# Mutations at the interface of a nanobody with RelE

The starting design was a 117-residue nanobody (VHH) directed at the translation repressor RelE from Gallibacterium anatis.

Target sequence: MAKFNLNAKNSFKRDAKKNLDLFFTAEWLEVINCLVNRISMPDKYCDHQLKGKLKVFRKCHVRPDLLLVYSVNEKLKQIELIRLASHSDLF

Starting binder sequence: QVQLVESGGGLVQAGDSLRLSCAASGRTSGITIMGWFRQAPGKERERVASILWDSGDTDYADSVKGRFTISRDNAKRTLYLQMNTLKPEDTAVYYCAATVLWVRIYWGQGTQVTVSS

The predicted pose of the binder on its target:
Amino acid sequence: MAKFNLNAKNSFKRDAKKNLDLFFTAEWLEVINCLVNRISMPDKYCDHQLKGKLKVFRKCHVRPDLLLVYSVNEKLKQIELIRLASHSDLF
Amino acid sequence: QVQLVESGGGLVQAGDSLRLSCAASGRTSGITIMGWFRQAPGKERERVASILWDSGDTDYADSVKGRFTISRDNAKRTLYLQMNTLKPEDTAVYYCAATVLWVRIYWGQGTQVTVSS
């Protein structure tokens, strides 16, 4: 039973259009199930809090050069999906 | 839950066309992405095409680009795959798949497509 729901921001939906090969893959399912069940991700996904003014956000590597940027809203019990893009497109 | 039922498979000759359908029923309101996959004997299942349900944006495997077209009918909750210029290497069981709320995947039982030379 999922503890948190997903909310996909429009920015994520725009990024998802470019990555439609991802959403049936084992890596996507593993990352997303960890997020909605509040389980620690395996180390290979390199899940980290962003720094500075972006510290409300986290990122993980769904693929080596494909990053999911997300945030956790504890009050609403929601995972907010923000971006899905390469490192170069984000930074 | 979501049930997916494929239809339209069959035996055809190289160069022929087929149109596959996948009817979605049950709690379909949360479908986010649908796709077609195929599995030939002795091979791993591979993605053929995907469609983002709300926007209609599509993506195709290189092996089928220009020959196959994925589409959907929102009112009928039905996914289609138009397969043109079929080749013997397209022979496989074709599966419909859907993601619900980006998380849960449902699979159909498959429909056989056989392309003779």
């Amino acid at each position: 039973m999922a503890k948190f729901n997903l909310n996909a921001k429009n920015s994520f939906k725009r990024d998802a259009k470019k990555n439609l090969d991802l959403f049936f893959t084992a890596e996507w399912l593993e990352v997303i199930n960890c997020l909605v069940n509040r389980i620690s991700m395996p180390d290979k996904y390199c899940d980290h809090q962003l720094k500075g003014k972006l510290k409300v956000f986290r990122k993980c590597h769904v693929r080596p050069d494909l990053l999911l940027v997300y945030s956790v809203n504890e009050k609403l019990k929601q995972i907010e999906l923000i971006r899905l893009a390469s490192h170069s497109d984000l930074f | 839950q979501v049930q997916l039922v494929e239809s339209g498979g069959g035996l055809v000759q190289a160069g022929d066309s087929l149109r596959l359908s996948c009817a979605a029923s049950g709690r379909t309101s949360g479908i986010t992405i649908m796709g077609w996959f195929r599995q030939a004997p002795g091979k791993e299942r591979e993605r053929v095409a995907s469609i983002l349900w709300d926007s209609g944006d599509t993506d195709y495997a290189d092996s089928v680009k220009g020959r196959f077209t994925i589409s959907r009918d929102n009112a009928k909750r039905t996914l289609y795959l138009q397969m043109n210029t079929l080749k013997p290497e397209d022979t496989a069981v074709y599966y419909c798949a859907a993601t619900v709320l980006w998380v849960r995947i449902y699979w159909g039982q498959g429909t056989q497509v056989t392309v003779s030379s």

Residues are numbered sequentially along each chain, not by an antibody scheme. All structures and binding outcomes described here were predicted computationally, not measured.

The binder sat over a target loop carrying L20, D21, F23 and F24. Target F24 was surrounded by binder I33, F37, A97, T99 and I105, while framework residue R47 met target D21. In CDR2, S50, L52 and D59 lay against target L20, S50 hydrogen-bonded to that residue's backbone, and D57 formed a salt bridge with target K17. In CDR3, W102 and V103 reached a hydrophobic surface formed by target L6, A8, F12, A16, F23 and I32.

## CDR2 and CDR1 along the target loop

The binder with S55D was predicted to be a weaker hit than the running best, then the starting design. Binder S55 had only grazed target K17, whereas the aspartate formed a salt bridge with it. However, D57 lost its own bridge to K17, and S50 lost its hydrogen bond to target L20. The new charge apparently replaced an existing pairing at the cost of a backbone contact.

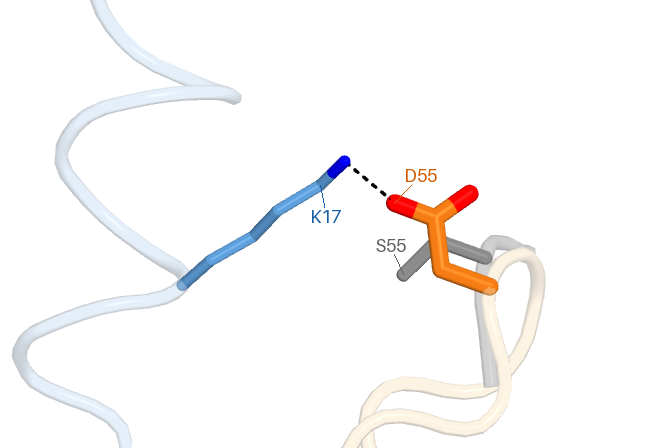
S55D beside target K17, with the old side chain in gray, the new one in orange and target residues in blue. In every panel, a dashed line is a polar contact in that particular model; the description keeps to bonds found in a majority of the models.

The S50R form was modelled to grip the target far less tightly. Binder S50 had fitted against target L20 and bonded to its backbone, but with arginine no reliable binding arrangement emerged. A long, charged side chain probably could not be accommodated so close to the loop.

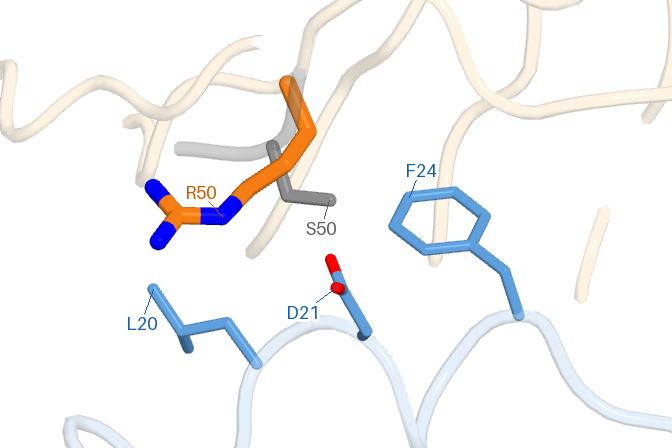
S50R with target L20, D21 and F24.

I33W+D57A was expected to weaken the complex greatly. Binder I33 had rested on target F23 and F24, and D57 had paired with target K17; the variant could not be placed with confidence. Crowding by tryptophan and loss of the salt bridge were both possible causes, and the pair did not separate them.

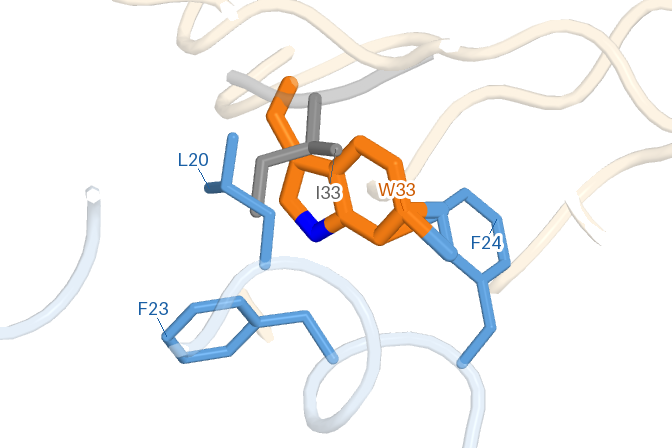
I33W with target L20, F23 and F24.

With G35N, the binder was a much weaker predicted hit than the running best. Binder G35 had lain at the edge of target F24, and the asparagine variant had no dependable pose. The space beside that ring was probably too small or too nonpolar for an amide.

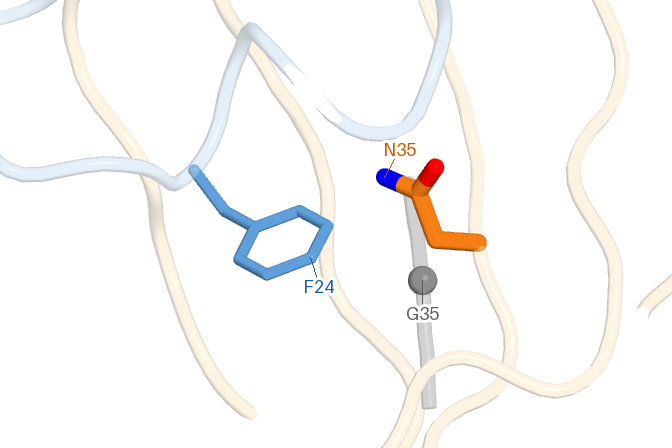
G35N next to target F24.

## The CDR3 edge and the surroundings of target L20 and F24

The L101N form was predicted to grip the target more tightly and became the running best. Both leucine and asparagine made only marginal contact with target L6, so the contacts did not explain the gain.

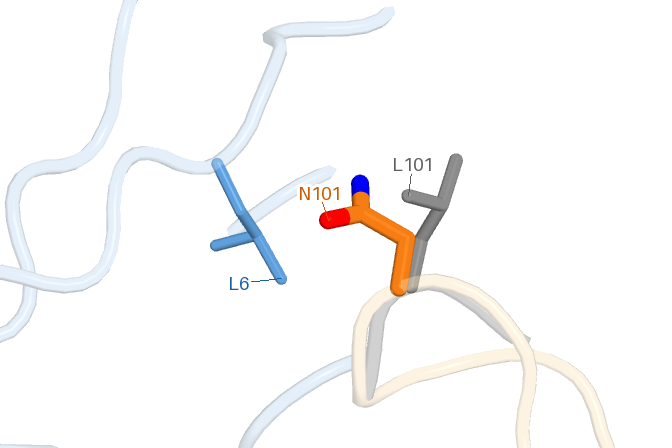
L101N near target L6.

L52W was expected to weaken the complex substantially. Binder L52 had touched target K17 and L20, and tryptophan extended this to A16. Binder I33 also gained target L20, and T99 gained F23. Yet S50 lost its hydrogen bond and W102 lost target A16, suggesting that the large ring made its contacts by displacing more useful ones.

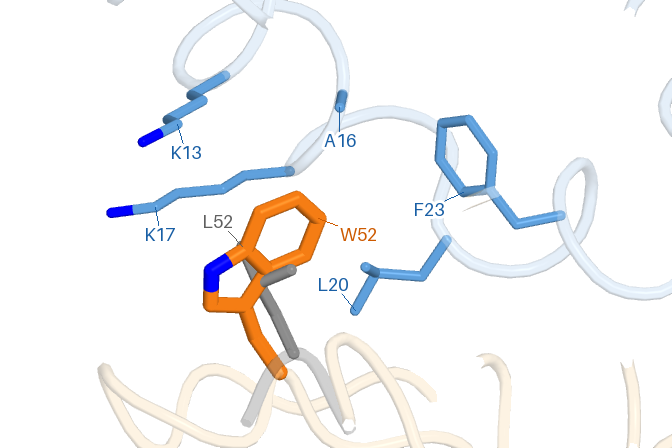
L52W with target K13, A16, K17, L20 and F23.

The binder with I33A+D59P was computed to be a far weaker hit than the running best. Alanine kept target F24 but no longer reached F23, while proline remained against target L20. Binder T99 traded its contact with F24 for a hydrogen bond to the F23 backbone, and S50 lost L20 altogether. Either a gap left by alanine or a backbone constraint from proline could have shifted the fit.

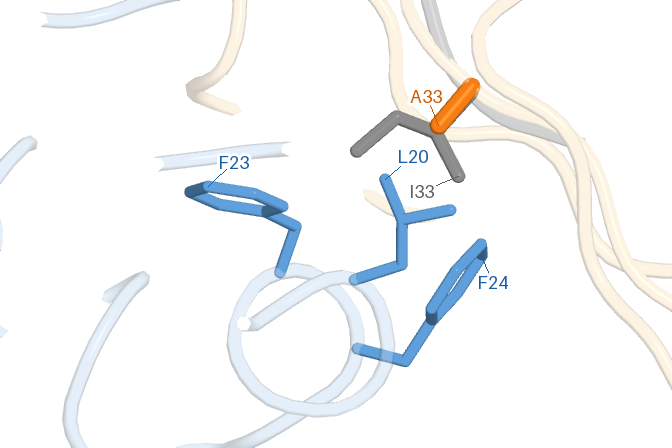
I33A with target L20, F23 and F24.

The N101G form was predicted to grip about as tightly as the running best, and N101 was kept. Glycine, like asparagine, scarcely met target L6. The earlier gain may therefore have come from removing leucine more than from anything the amide supplied.

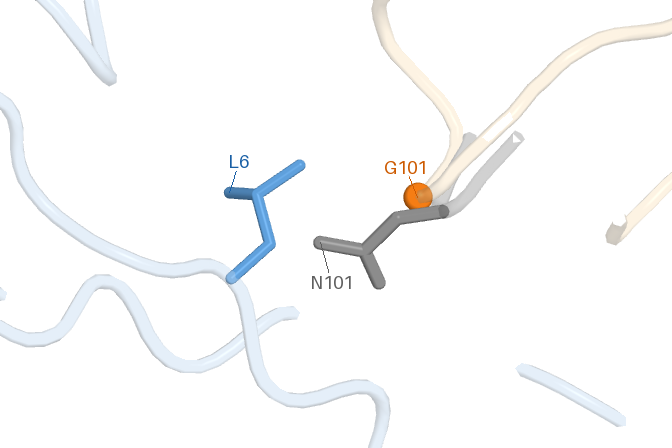
N101G near target L6.

S50M was expected to weaken the complex. Methionine touched target L20, D21 and F24, but could not make serine's hydrogen bond. Binder I33 gained target L20 and T99 gained F23, while D59 lost L20. Together with S50R, this suggested that a small hydrogen-bonding residue suited the site better than a longer one with more contacts.

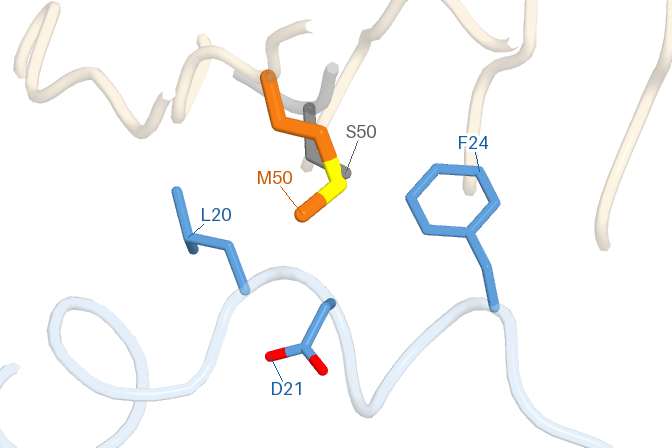
S50M with target L20, D21 and F24.

I33F gave a much weaker predicted hit than the running best. Phenylalanine retained target F23 and F24 and added L20, with no loss of contacts elsewhere, so the contacts alone did not explain the drop. An aromatic ring may have been too bulky here, which would also fit the variant containing I33W.

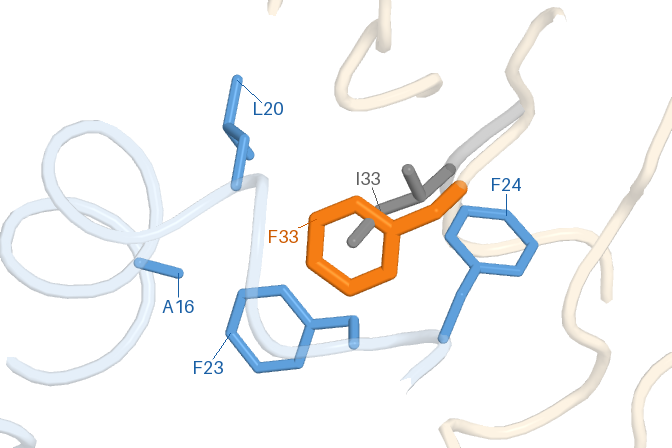
I33F with target A16, L20, F23 and F24.

## The CDR3 tip and the CDR1 and CDR2 margins

The D57Q+W102Q form was modelled to grip far less tightly. Binder D57 had paired with target K17, while W102 had lain against target A8, F12, A16 and F23 and made a backbone hydrogen bond with W28. No trustworthy pose remained. Glutamine would poorly replace an indole on so hydrophobic a surface, although the simultaneous loss of charge at position 57 prevented a firm attribution.

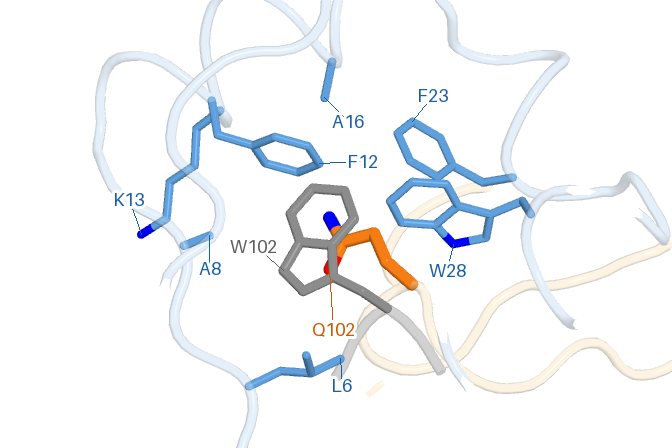
W102Q with target L6, A8, F12, K13, A16, F23 and W28.

G35A+T58L was expected to leave the complex essentially unchanged and was not carried forward. Alanine made fuller contact with target F24 than glycine had, while binder position 58 stayed at the fringe of target L20. Position 35 thus seemed to have room for a methyl group, though not for asparagine.

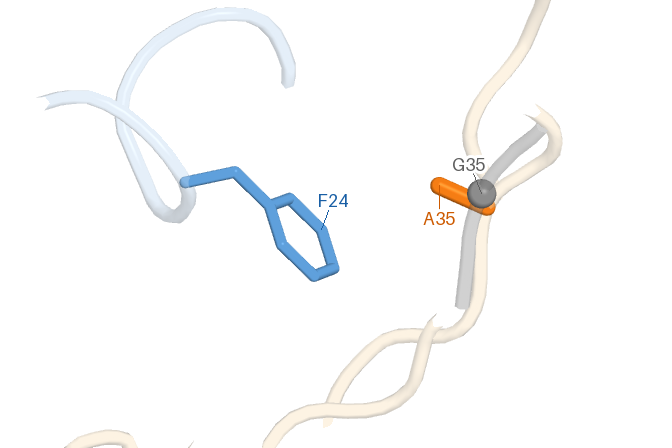
G35A next to target F24.

The binder with S55K+D59I was predicted to be a far weaker hit than the running best. Lysine lost serine's light touch on target K17, possibly through charge repulsion. Isoleucine still contacted target L20, and binder I33 gained that contact, but the S50 hydrogen bond disappeared again. Neither mutation could be singled out.

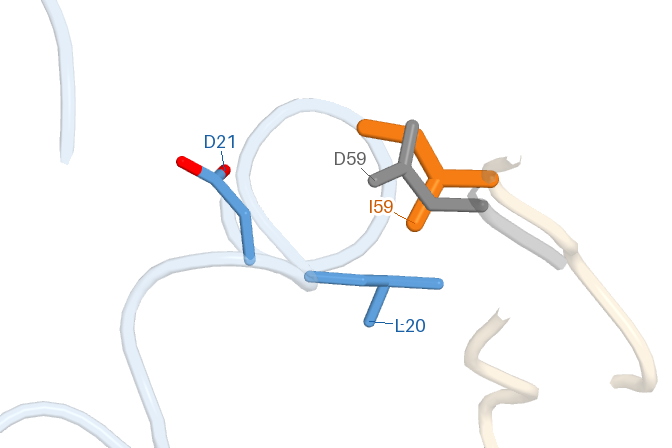
D59I with target L20 and D21.

## Side chains facing target K17, F23 and F24

The L52D+I105V form was predicted to grip more tightly and became the running best. Aspartate kept target L20 but lost K17, and valine retained isoleucine's contacts with target F24 and L29. Binder T99 gained target F23, while D57 lost its salt bridge, which was evidently not essential in this setting. Smaller side chains may have allowed closer seating, but their separate contributions were unresolved.

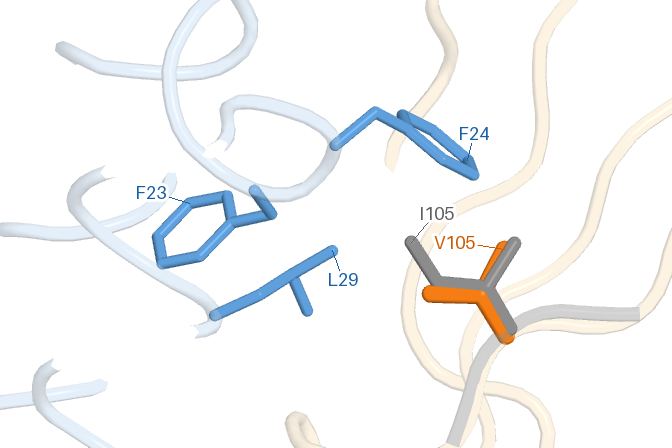
I105V with target F23, F24 and L29.

D57V was expected to strengthen the complex and was also carried forward. Without its salt bridge, binder D57 had only brushed target K17 and L20, whereas valine settled against K17. A nonpolar group plausibly suited the lysine's hydrocarbon stem better than an unpaired carboxylate did. The earlier D57A and D57Q variants had carried other mutations and started with the bridge intact, so they were not direct comparisons.

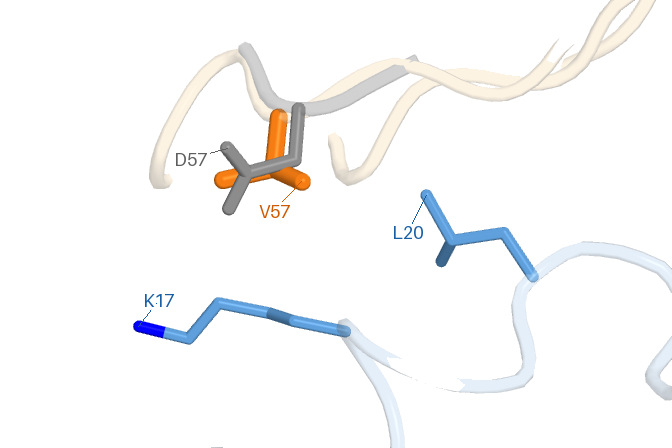
D57V with target K17 and L20.

The binder with I33V+T99L was predicted to be a stronger hit than the running best and replaced it. Valine kept target F24 and exchanged F23 for L20, while leucine contacted F23 and F24 as threonine had. Binder W102 gained target L6, and V103 moved from L6 to V36. A larger nonpolar residue at 99 and a slightly smaller one at 33 may have fitted the aromatic pair better, though neither was tested alone.

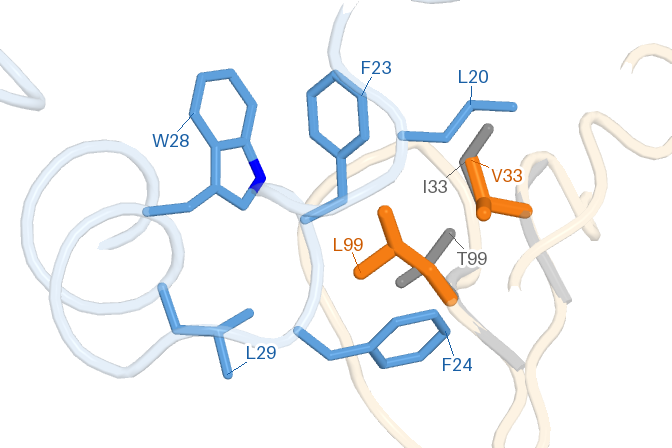
I33V+T99L with target L20, F23, F24, W28 and L29.

## The resulting interface

The best design carried I33V+L52D+D57V+T99L+L101N+I105V. It was predicted to bind far better than the starting design, with a confidently modelled interface in which binder D52 touched both target K17 and L20.

Final binder sequence: QVQLVESGGGLVQAGDSLRLSCAASGRTSGITVMGWFRQAPGKERERVASIDWDSGVTDYADSVKGRFTISRDNAKRTLYLQMNTLKPEDTAVYYCAALVNWVRVYWGQGTQVTVSS

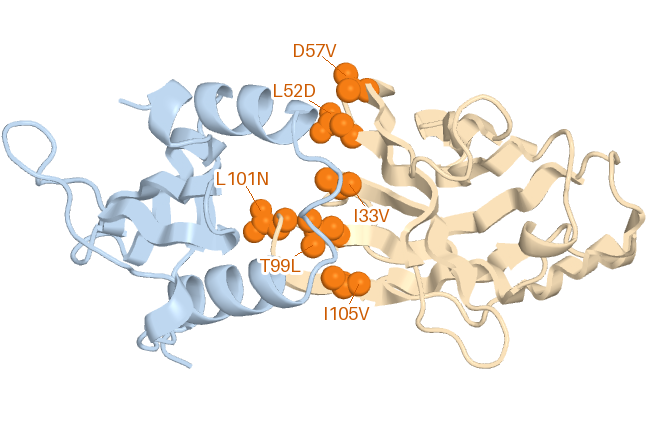
The whole final complex, with the target in pale blue, the binder in pale orange and side chains that differ from the start as orange spheres.

The predictions favored a close, nonpolar fit around target F23 and F24, supplied by binder V33, F37, A97, L99 and V105, with glycine or alanine at 35. They favored keeping W102 and V103 on the hydrophobic surface spanning target L6, A8, F12, A16, I32 and V36, although neither was varied alone. At the peripheral position 101, asparagine or glycine was preferred to leucine.

Along target L20, the predictions favored the small S50 and its hydrogen bond to the target backbone, since every variant that lost this bond fared worse. D52 and D59 flanked it in the best design, and R47 met target D21. At target K17, valine at 57 was preferred once the salt bridge had gone.

The changes to avoid, on these predictions, were aromatic rings at 33 or 52, long side chains at 50, and asparagine at 35. Charges at 55 and replacements of D59 also appeared only in poorer variants, mostly alongside other mutations. Extra contacts did not make up for a disturbed fit against the target loop.